The target is a heme-binding protein from Chloroflexota, or possibly one domain of it: MSITLSEAQRIMDAAIAKAENLNIKITVSVVDNGGRTIAVNRMDGAIWASTYGSLGKAVGASAFGRPSGVMQARANEPTPSGVAQASGGHMILGQGAVPIIRDGNIEGACGVGGGTSEQDEECATAGVATI

The starting binder is a nanobody of 124 residues: QVQLVESGGGLVQAGGSLRLSCAASRRNLRFGTYAWFRQAPGKEREFVAKIKMGGGTTTYGDSVKGRFTISRDNAEYLVYLQMDSLKPEDTAVYYCAASLSTSASGSLDSYYYWGQGTQVTVSS

Predicted structure:
Amino acid sequence: MSITLSEAQRIMDAAIAKAENLNIKITVSVVDNGGRTIAVNRMDGAIWASTYGSLGKAVGASAFGRPSGVMQARANEPTPSGVAQASGGHMILGQGAVPIIRDGNIEGACGVGGGTSEQDEECATAGVATI
Amino acid sequence: QVQLVESGGGLVQAGGSLRLSCAASRRNLRFGTYAWFRQAPGKEREFVAKIKMGGGTTTYGDSVKGRFTISRDNAEYLVYLQMDSLKPEDTAVYYCAASLSTSASGSLDSYYYWGQGTQVTVSS
């Protein structure tokens, strides 16, 4: 089963609220269990590159069922690198996304760009905690 | 519903030891951060220790460093707090907390999943 648009909106609202508390401007992306975009929200003032960063990291977290930061250390290994390449440039193996796992199933992921890597992951974490 | 369940609390004499356990049902917390916090009567909840599940890196609050050890069993999704050389000042309700973040700080607002707490009482 995959997360719904309504759940994605709750995730994004909470991620943005965390970003406001951290005094940063972010883009937050939520993808389904296949890494397909459900929604993308960019705060006013967030660097537009964060649109691609947030989405690519969310795809990575969805694909591996792990925080994208865990994959960062392995990003140059043949298999993670090969999977990212085979996705056609849609996957970014860097910190800032967390998967959505319910009852042991990957149901999607939330990715954030625009802050530091740790801040991005914290915002994504705050979002996913709402569902 | 996410559930964290603490166990192992109780009454112990000063200088004694206790081991607390925190169990989670199978969760997306496999790669996150677990922490222990404590709250003495009339005081704010205080950071005790944290452990990154993905590498086992541990961090301790100053008041417990050298006396308490946080550890994990990833196969069973268990986190432990070994408390040695206990003092009356360690008397508190101890809470297990968790975050999906791989790098959650010792700050309360970094943790989104909380147990109900277990009482630790250290007598003189």
């Amino acid at each position: 089963m995959s997360i719904t648009l309504s759940e994605a909106q709750r995730i994004m609202d909470a991620a943005i609220a965390k970003a406001e508390n951290l005094n940063i401007k972010i883009t937050v992306s939520v993808v389904d269990n296949g890494g397909r975009t459900i929604a993308v929200n960019r705060m006013d003032g967030a660097i537009w590159a964060s649109t691609y960063g947030s989405l690519g990291k969310a795809v990575g977290a969805s694909a591996f069922g792990r925080p994208s930061g865990v994959m960062q250390a392995r990003a140059n290994e043949p298999t993670p690198s090969g999977v990212a390449q085979a996705s056609g440039g849609h996957m970014i193996l860097g910190q800032g996304a967390v998967p959505i796992i319910r009852d042991g199933n990957i149901e999607g992921a939330c990715g954030v760009g625009g802050g530091t890597s740790e801040q991005d992951e914290e915002c994504a974490t705050a979002g996913v905690a709402t569902i | 519903q996410v559930q964290l369940v603490e166990s192992g609390g109780g009454l112990v004499q000063a200088g004694g030891s206790l081991r607390l356990s925190c169990a989670a049902s199978r969760r997306n917390l496999r790669f996150g951060t677990y922490a222990w916090f404590r709250q003495a009567p009339g005081k704010e909840r205080e950071f005790v220790a944290k452990i990154k599940m993905g590498g086992g890196t541990t961090t301790y609050g100053d008041s417990v460093k050298g006396r308490f050890t946080i550890s994990r069993d990833n196969a069973e999704y268990l986190v432990y707090l070994q408390m040695d050389s206990l003092k009356p000042e360690d008397t508190a309700v101890y809470y297990c907390a968790a975050s999906l973040s791989t790098s959650a700080s010792g700050s309360l607002d970094s943790y989104y999943y909380w147990g109900q707490g277990t009482q630790v009482t250290v007598s003189s």

Numbering runs sequentially along each chain, with no antibody scheme. The site combines helical target residues, including E121, T125 and V128, with a strand carrying V98 and I101 and loops carrying R66, P67, Q95 and D103. At the start, the binder's CDR3 hydrogen-bonds to target E121, E122 and T125, while CDR1 rests against R66, P67, V70 and I101.

All structures and binding outcomes here are computed, not measured. Each mutant is compared with the baseline, the best design up to that point.

## Mutant 1: CDR1 and CDR3

Do F31→Y, S101→N and S110→R together bind at least as well as the baseline? No, predicted binding falls far short, and no reliable pose emerges.

In the baseline, binder F31 lies against target R66, P67 and V70, and binder S101 hydrogen-bonds to target E121 and T125. Binder S110 only grazes the target. An added hydroxyl at 31 or a larger amide at 101 might disturb a close fit, but neither is tested alone.

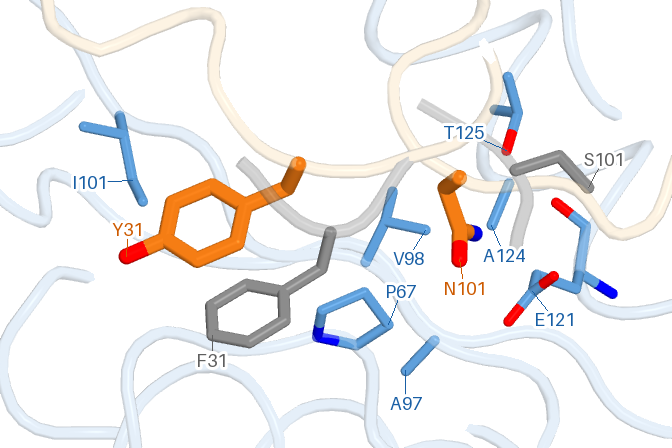
F31→Y and S101→N laid onto the earlier pose near target P67, E121 and T125, with old side chains gray, new ones orange and target residues blue. Each close-up shows one of several predicted models, with close polar atoms joined by dashes; the discussion ignores those that don't recur across predictions.

## Mutant 2: position 100

Should we expect L100→Y to leave binding intact? No, the prediction is much worse.

Binder L100, in CDR3, sits against target V128. With tyrosine there is no dependable pose to inspect, but the larger, rigid ring plausibly lacks room.

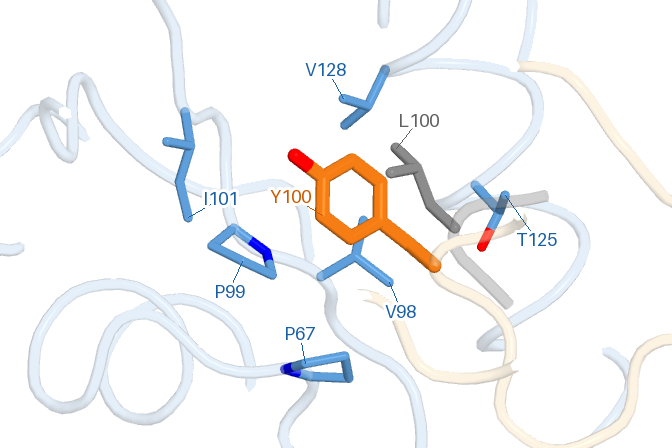
L100→Y near target V98, T125 and V128.

## Mutant 3: CDR2 and CDR3

Would G54→A, G55→E and S103→T make the binder bind any differently? Yes, it is predicted to bind more strongly, and this becomes the baseline.

Binder S103 only brushes the target, whereas threonine hydrogen-bonds to target Q95 and rests on E118. Its extra methyl may help orient the hydroxyl. The CDR2 positions make no lasting contact before or after, though replacing glycines could stiffen that loop. Any of the three may contribute.

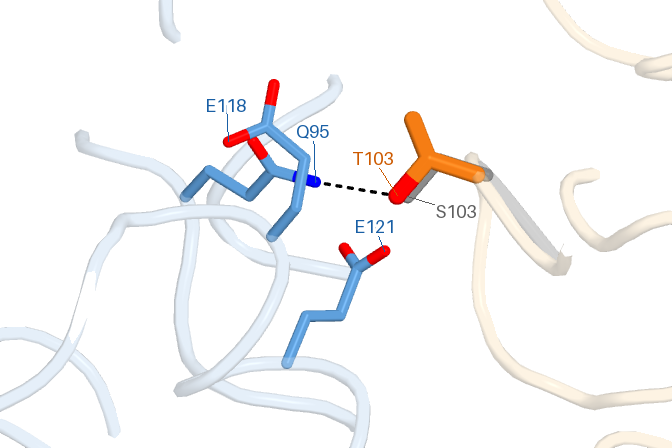
S103→T with target Q95, E118 and E121.

## Mutant 4: positions 29, 32 and 99

Is there a binding penalty from L29→I, G32→Y and S99→T? Yes, a large one is predicted, with no trustworthy pose.

Binder L29 and G32 have no stable target contact, and binder S99 merely skims target T125, so the contacts explain little. A ring in place of glycine could distort CDR1, but that is conjecture.

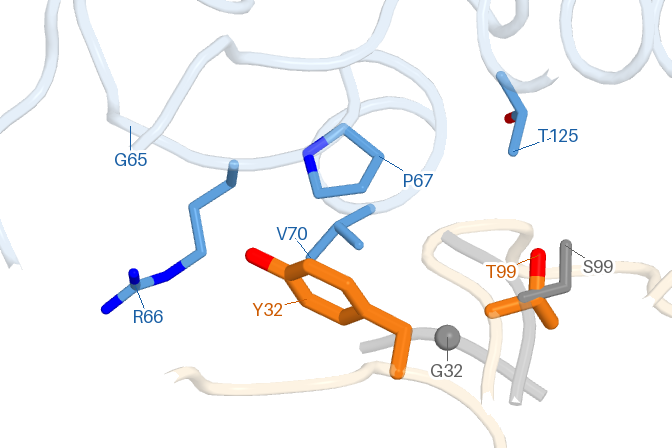
G32→Y and S99→T near target R66, P67, V70 and T125.

## Mutant 5: positions 30, 52 and 53

Are R30→I, K52→L and M53→W likely to harm binding? No, they are predicted to help, and all three carry forward.

None holds a contact with the target before or after. Elsewhere, binder R27 gains contact with target D103 and a backbone hydrogen bond to G104. Binder N28 meets target R102, while binder F31 leaves target V70. The benefit may be indirect, through loop shape or the removal of positive charge.

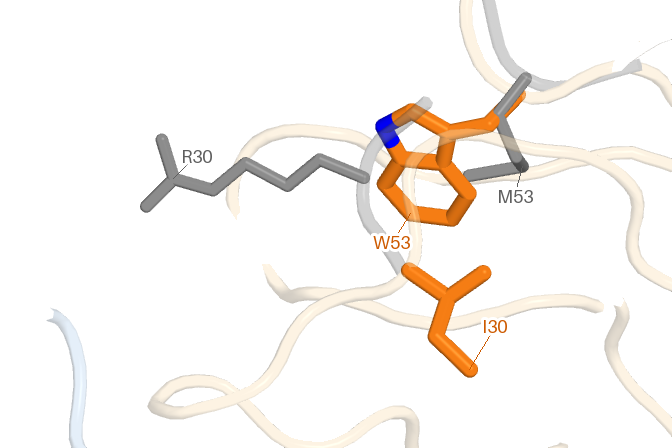
R30→I and M53→W, with the old binder laid onto the new pose and no target residue close enough to draw.

## Mutant 6: positions 27, 29 and 99

Does the mutant with R27→S, L29→M and S99→L measure up to the baseline? No, its predicted binding is far weaker, and its pose is uncertain.

Binder R27 lies along target D103 and hydrogen-bonds to the backbone of that loop. Serine probably cannot reach as far. Binder L29 and S99 make only glancing contacts, but their replacements could also be responsible.

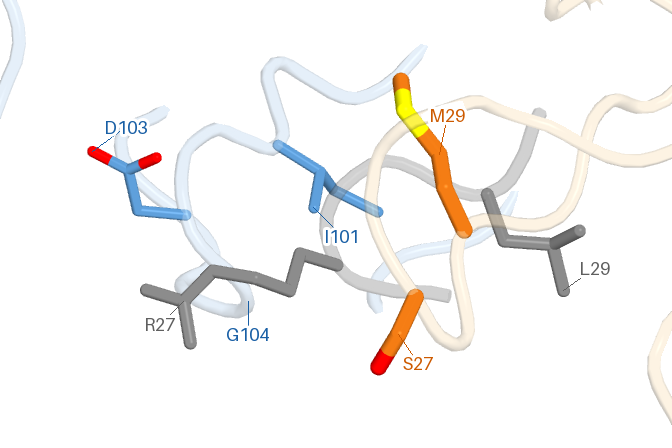
R27→S and L29→M laid onto the earlier pose near target I101, D103 and G104.

## Mutant 7: position 101

Does S101→M preserve binding or change it? It changes the prediction for the worse.

Methionine lies against target E121, E122 and T125, but serine's hydrogen bonds to E121 and T125 are gone. Binder T103 picks up bonds to target E121, and binder N28 loses touch with target R102. A small hydroxyl apparently suits this acidic patch better than a long nonpolar chain.

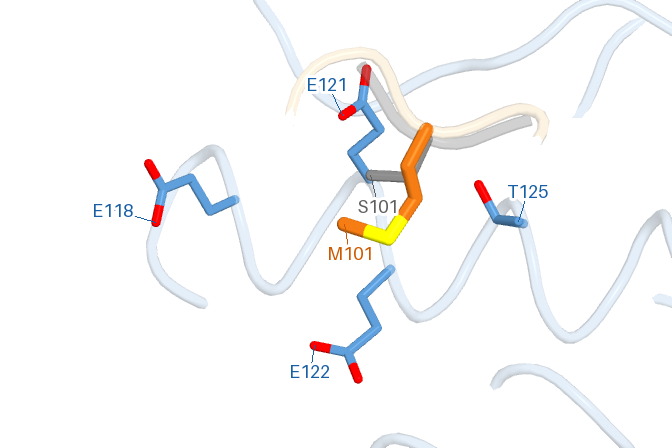
S101→M with target E118, E121, E122 and T125.

## Mutant 8: positions 28, 99 and 113

Would N28→R, S99→L and Y113→I alter binding? Yes, it is predicted to be much weaker, with no convincing pose.

Binder N28 hydrogen-bonds to the backbone of target D103 and touches R102, which might repel an incoming arginine. Binder Y113 covers target A129, and isoleucine may not reach it. S99→L also appears in mutant 6, making it a suspect without singling it out.

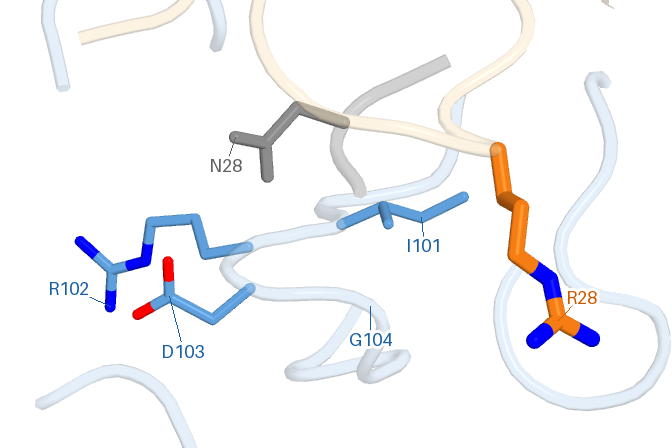
N28→R laid onto the earlier pose near target R102, D103 and G104.

## Mutant 9: within CDR1

Do N28→S, L29→I and T33→S carry a binding cost? Yes, the modelled cost is large.

The pose shifts. Binder S28 forms a backbone hydrogen bond to target R66 in place of asparagine's bond to D103. Binder I29 meets target I101, G104 and I106, while position 33 stays out of contact. Binder R27 loses contacts with target D103 and G104, and binder F31 leaves target R66. The new contacts seem not to repay those lost.

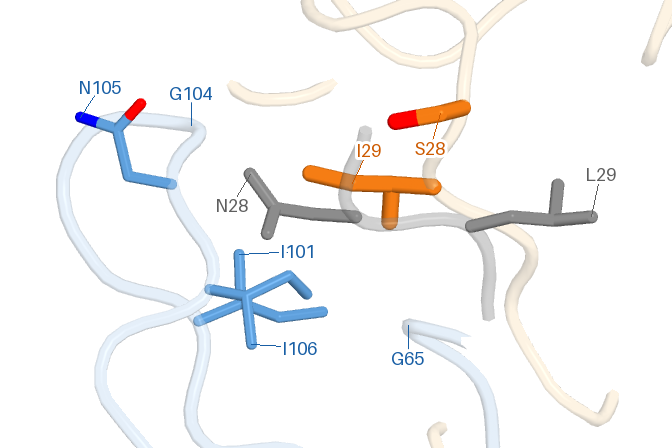
N28→S and L29→I near target G65, I101, G104 and I106, with the old binder laid onto the new pose.

## Mutant 10: position 29

Is L29→I alone likely to be harmful? No, it is predicted to be beneficial, and it joins the baseline.

Leucine only grazes target I101, whereas isoleucine settles against it. Branching closer to the backbone may fit this hydrophobic spot better. Binder R27 adds a backbone hydrogen bond to target D103, although binder N28 leaves target R102. The losses in mutants 4 and 9 therefore probably stem from the other replacements, or from the combinations.

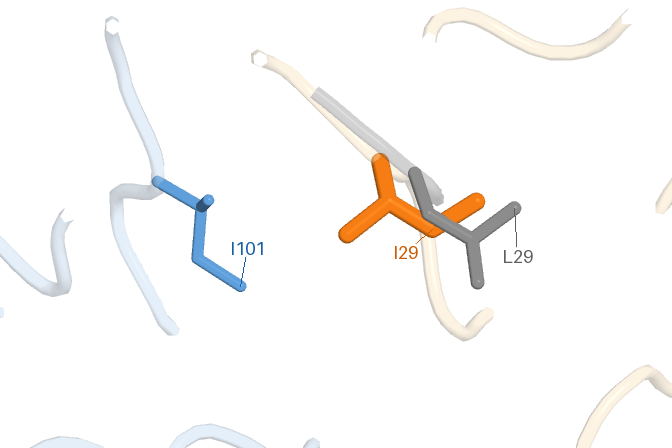
L29→I with target I101.

## Mutant 11: position 100

Does L100→N bind at least as well as the baseline? Yes, it roughly matches it in the prediction, and the baseline keeps leucine.

Asparagine retains leucine's contacts with target V98 and T125 but not V128. Binder N28 loses its bond to target D103, and binder Y113 leaves target A129. Taken with the tyrosine result, this suggests that size matters more here than hydrophobicity.

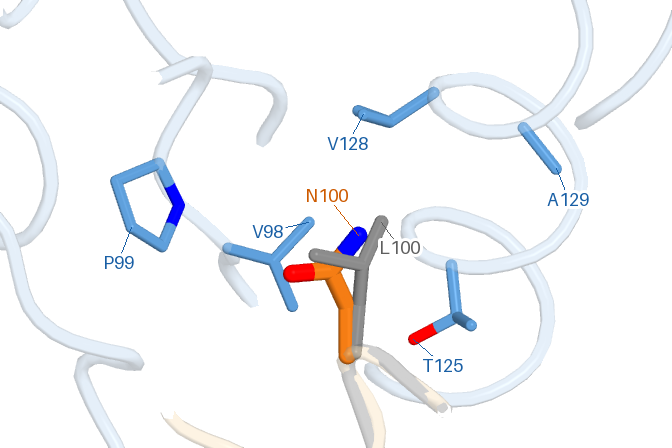
L100→N near target V98, T125 and V128.

## Mutant 12: positions 31, 99 and 101

Should binding survive F31→W, S99→P and S101→A unchanged? No, it is computed to be far worse, and no pose is credible.

Tryptophan may crowd the space binder F31 fills against target R66, P67 and I101. Proline constrains the CDR3 backbone, and alanine lacks the hydroxyl that binder S101 offers target E121. Their effects cannot be separated.

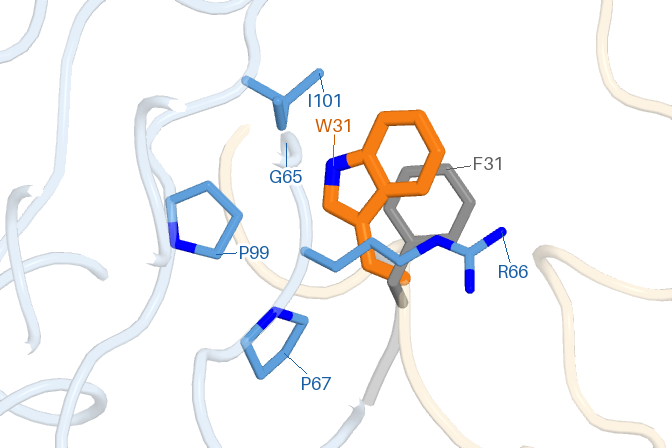
F31→W near target R66, P67 and I101.

## Mutant 13: positions 29, 103 and 108

Would I29→L, T103→S and L108→E make a difference to binding? Yes, it is expected to weaken.

Leucine again only brushes target I101, and binder R27 loses a backbone bond to target D103, undoing the gains of mutant 10. Binder S103 keeps threonine's contacts with target Q95 and E118 and adds a backbone bond to E121. Position 108 stays out of contact. The reversal at 29 is thus the likeliest cause.

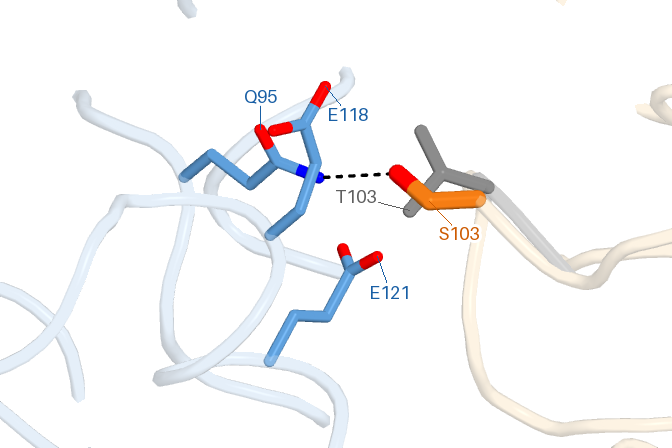
T103→S with target Q95, E118 and E121.

## Mutant 14: positions 31, 103 and 113

Is there any penalty from F31→V, T103→S and Y113→R? Yes, predicted binding drops sharply, leaving no reliable pose.

Valine probably cannot span target R66, P67 and I101 as phenylalanine does, and arginine puts a charge beside nonpolar target A129. Serine at binder position 103 keeps its contacts in mutant 13, so the two aromatic losses look more suspect.

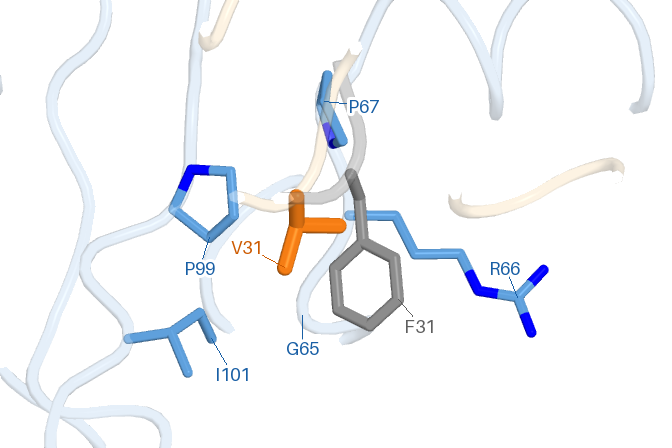
F31→V near target R66, P67 and I101.

## Mutant 15: position 30

Is I30→E likely to hurt binding? Yes, the prediction is far worse.

Isoleucine has no lasting target contact, while glutamate forms a salt bridge with target R66. However, binder F31 loses R66, and binder R27 loses its packing and a hydrogen bond at target D103. The bridge may pull CDR1 out of a better arrangement.

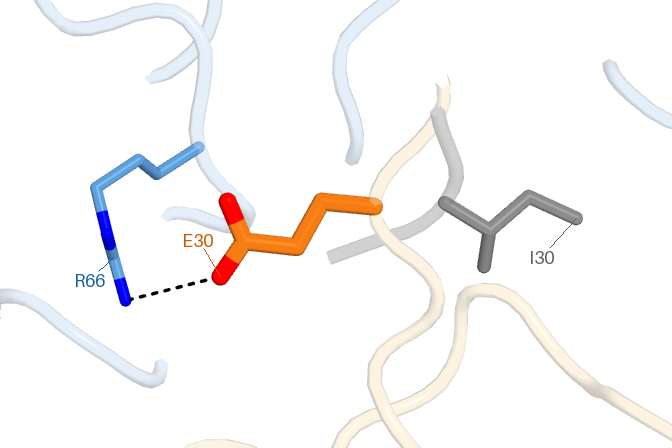
I30→E with target R66.

## Mutant 16: CDR1 and CDR2

Can the mutant with Y34→F, A54→L and E55→D match the baseline? No, it is predicted to fall far below it.

Binder A54 rests on target V70 in this baseline, and leucine loses that contact despite being larger. Positions 34 and 55 make no stable contact either way. Binder R27 also lets go of target D103, suggesting that the disturbance spreads across the loops.

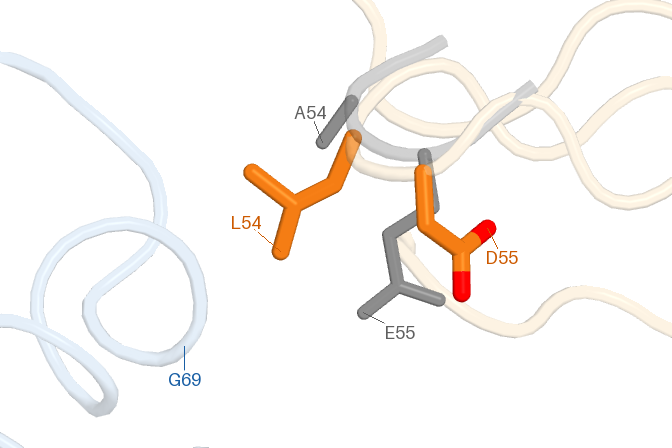
A54→L and E55→D near target G69, with the old binder laid onto the new pose.

## Mutant 17: positions 27, 101 and 103

Do R27→P, S101→K and T103→I leave binding as it is? No, they make it much worse in the prediction.

The pose shifts, and proline, which has no backbone NH to donate, loses arginine's hold on target D103 and G104. Binder K101 only skims target E121 and E122 despite its complementary charge. Binder I103 has no hydroxyl for target Q95. Binder R26 finds target G104 and N105, apparently without compensating.

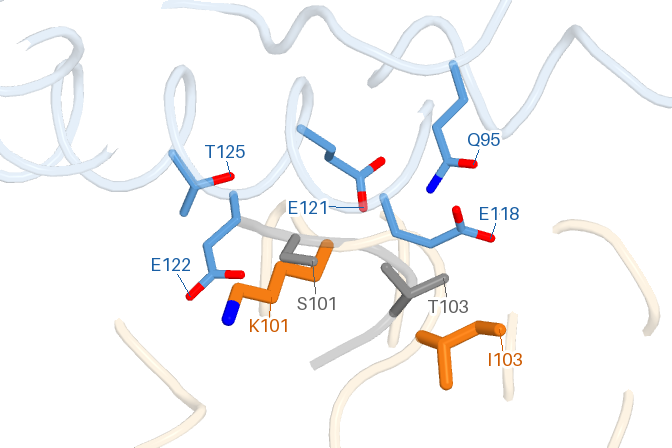
S101→K and T103→I near target Q95, E118, E121 and T125.

## The resulting design

The best design is mutant 10, which carries L29→I, R30→I, K52→L, M53→W, G54→A, G55→E and S103→T. It is predicted to bind far better than the start, with a confidently modelled interface.

Its sequence is: QVQLVESGGGLVQAGGSLRLSCAASRRNIIFGTYAWFRQAPGKEREFVAKILWAEGTTTYGDSVKGRFTISRDNAEYLVYLQMDSLKPEDTAVYYCAASLSTTASGSLDSYYYWGQGTQVTVSS

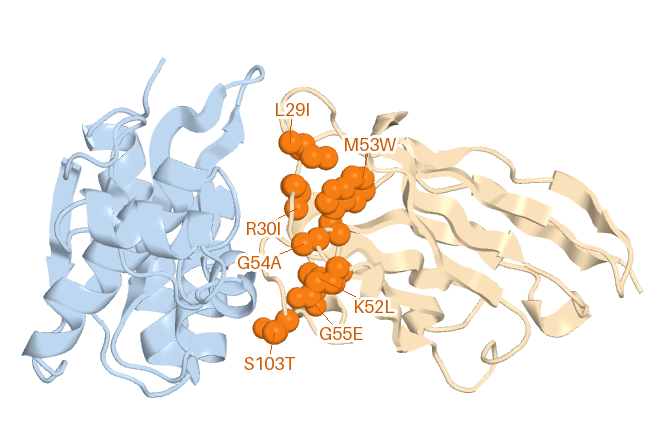
The final complex, with the target pale blue, the binder pale orange and side chains that differ from the start as orange spheres.

## What this target wants

In CDR3, the predictions favor small hydroxyl side chains against the polar patch: binder S101 and T102 at target E121, and binder T103 at target Q95 and E118. Binder position 100 suits a medium side chain, leucine or asparagine, beside target V98 and T125. Binder Y112 and Y113 cover the helix around target A129.

In CDR1, they favor isoleucine at 29 against target I101, phenylalanine at 31 across target R66 and P67, and R27 and N28 bonding to the target's D103 loop. In CDR2, binder A54 rests on target V70. Support for F31, R27, N28, A54 and Y113 comes from combined replacements, and binder T102 and Y112 are never varied.

The predictions argue against tyrosine at binder position 100, methionine at 101 and glutamate at 30. A new contact, even a salt bridge, appears to be a poor trade when it loosens the hold on the target's D103 loop.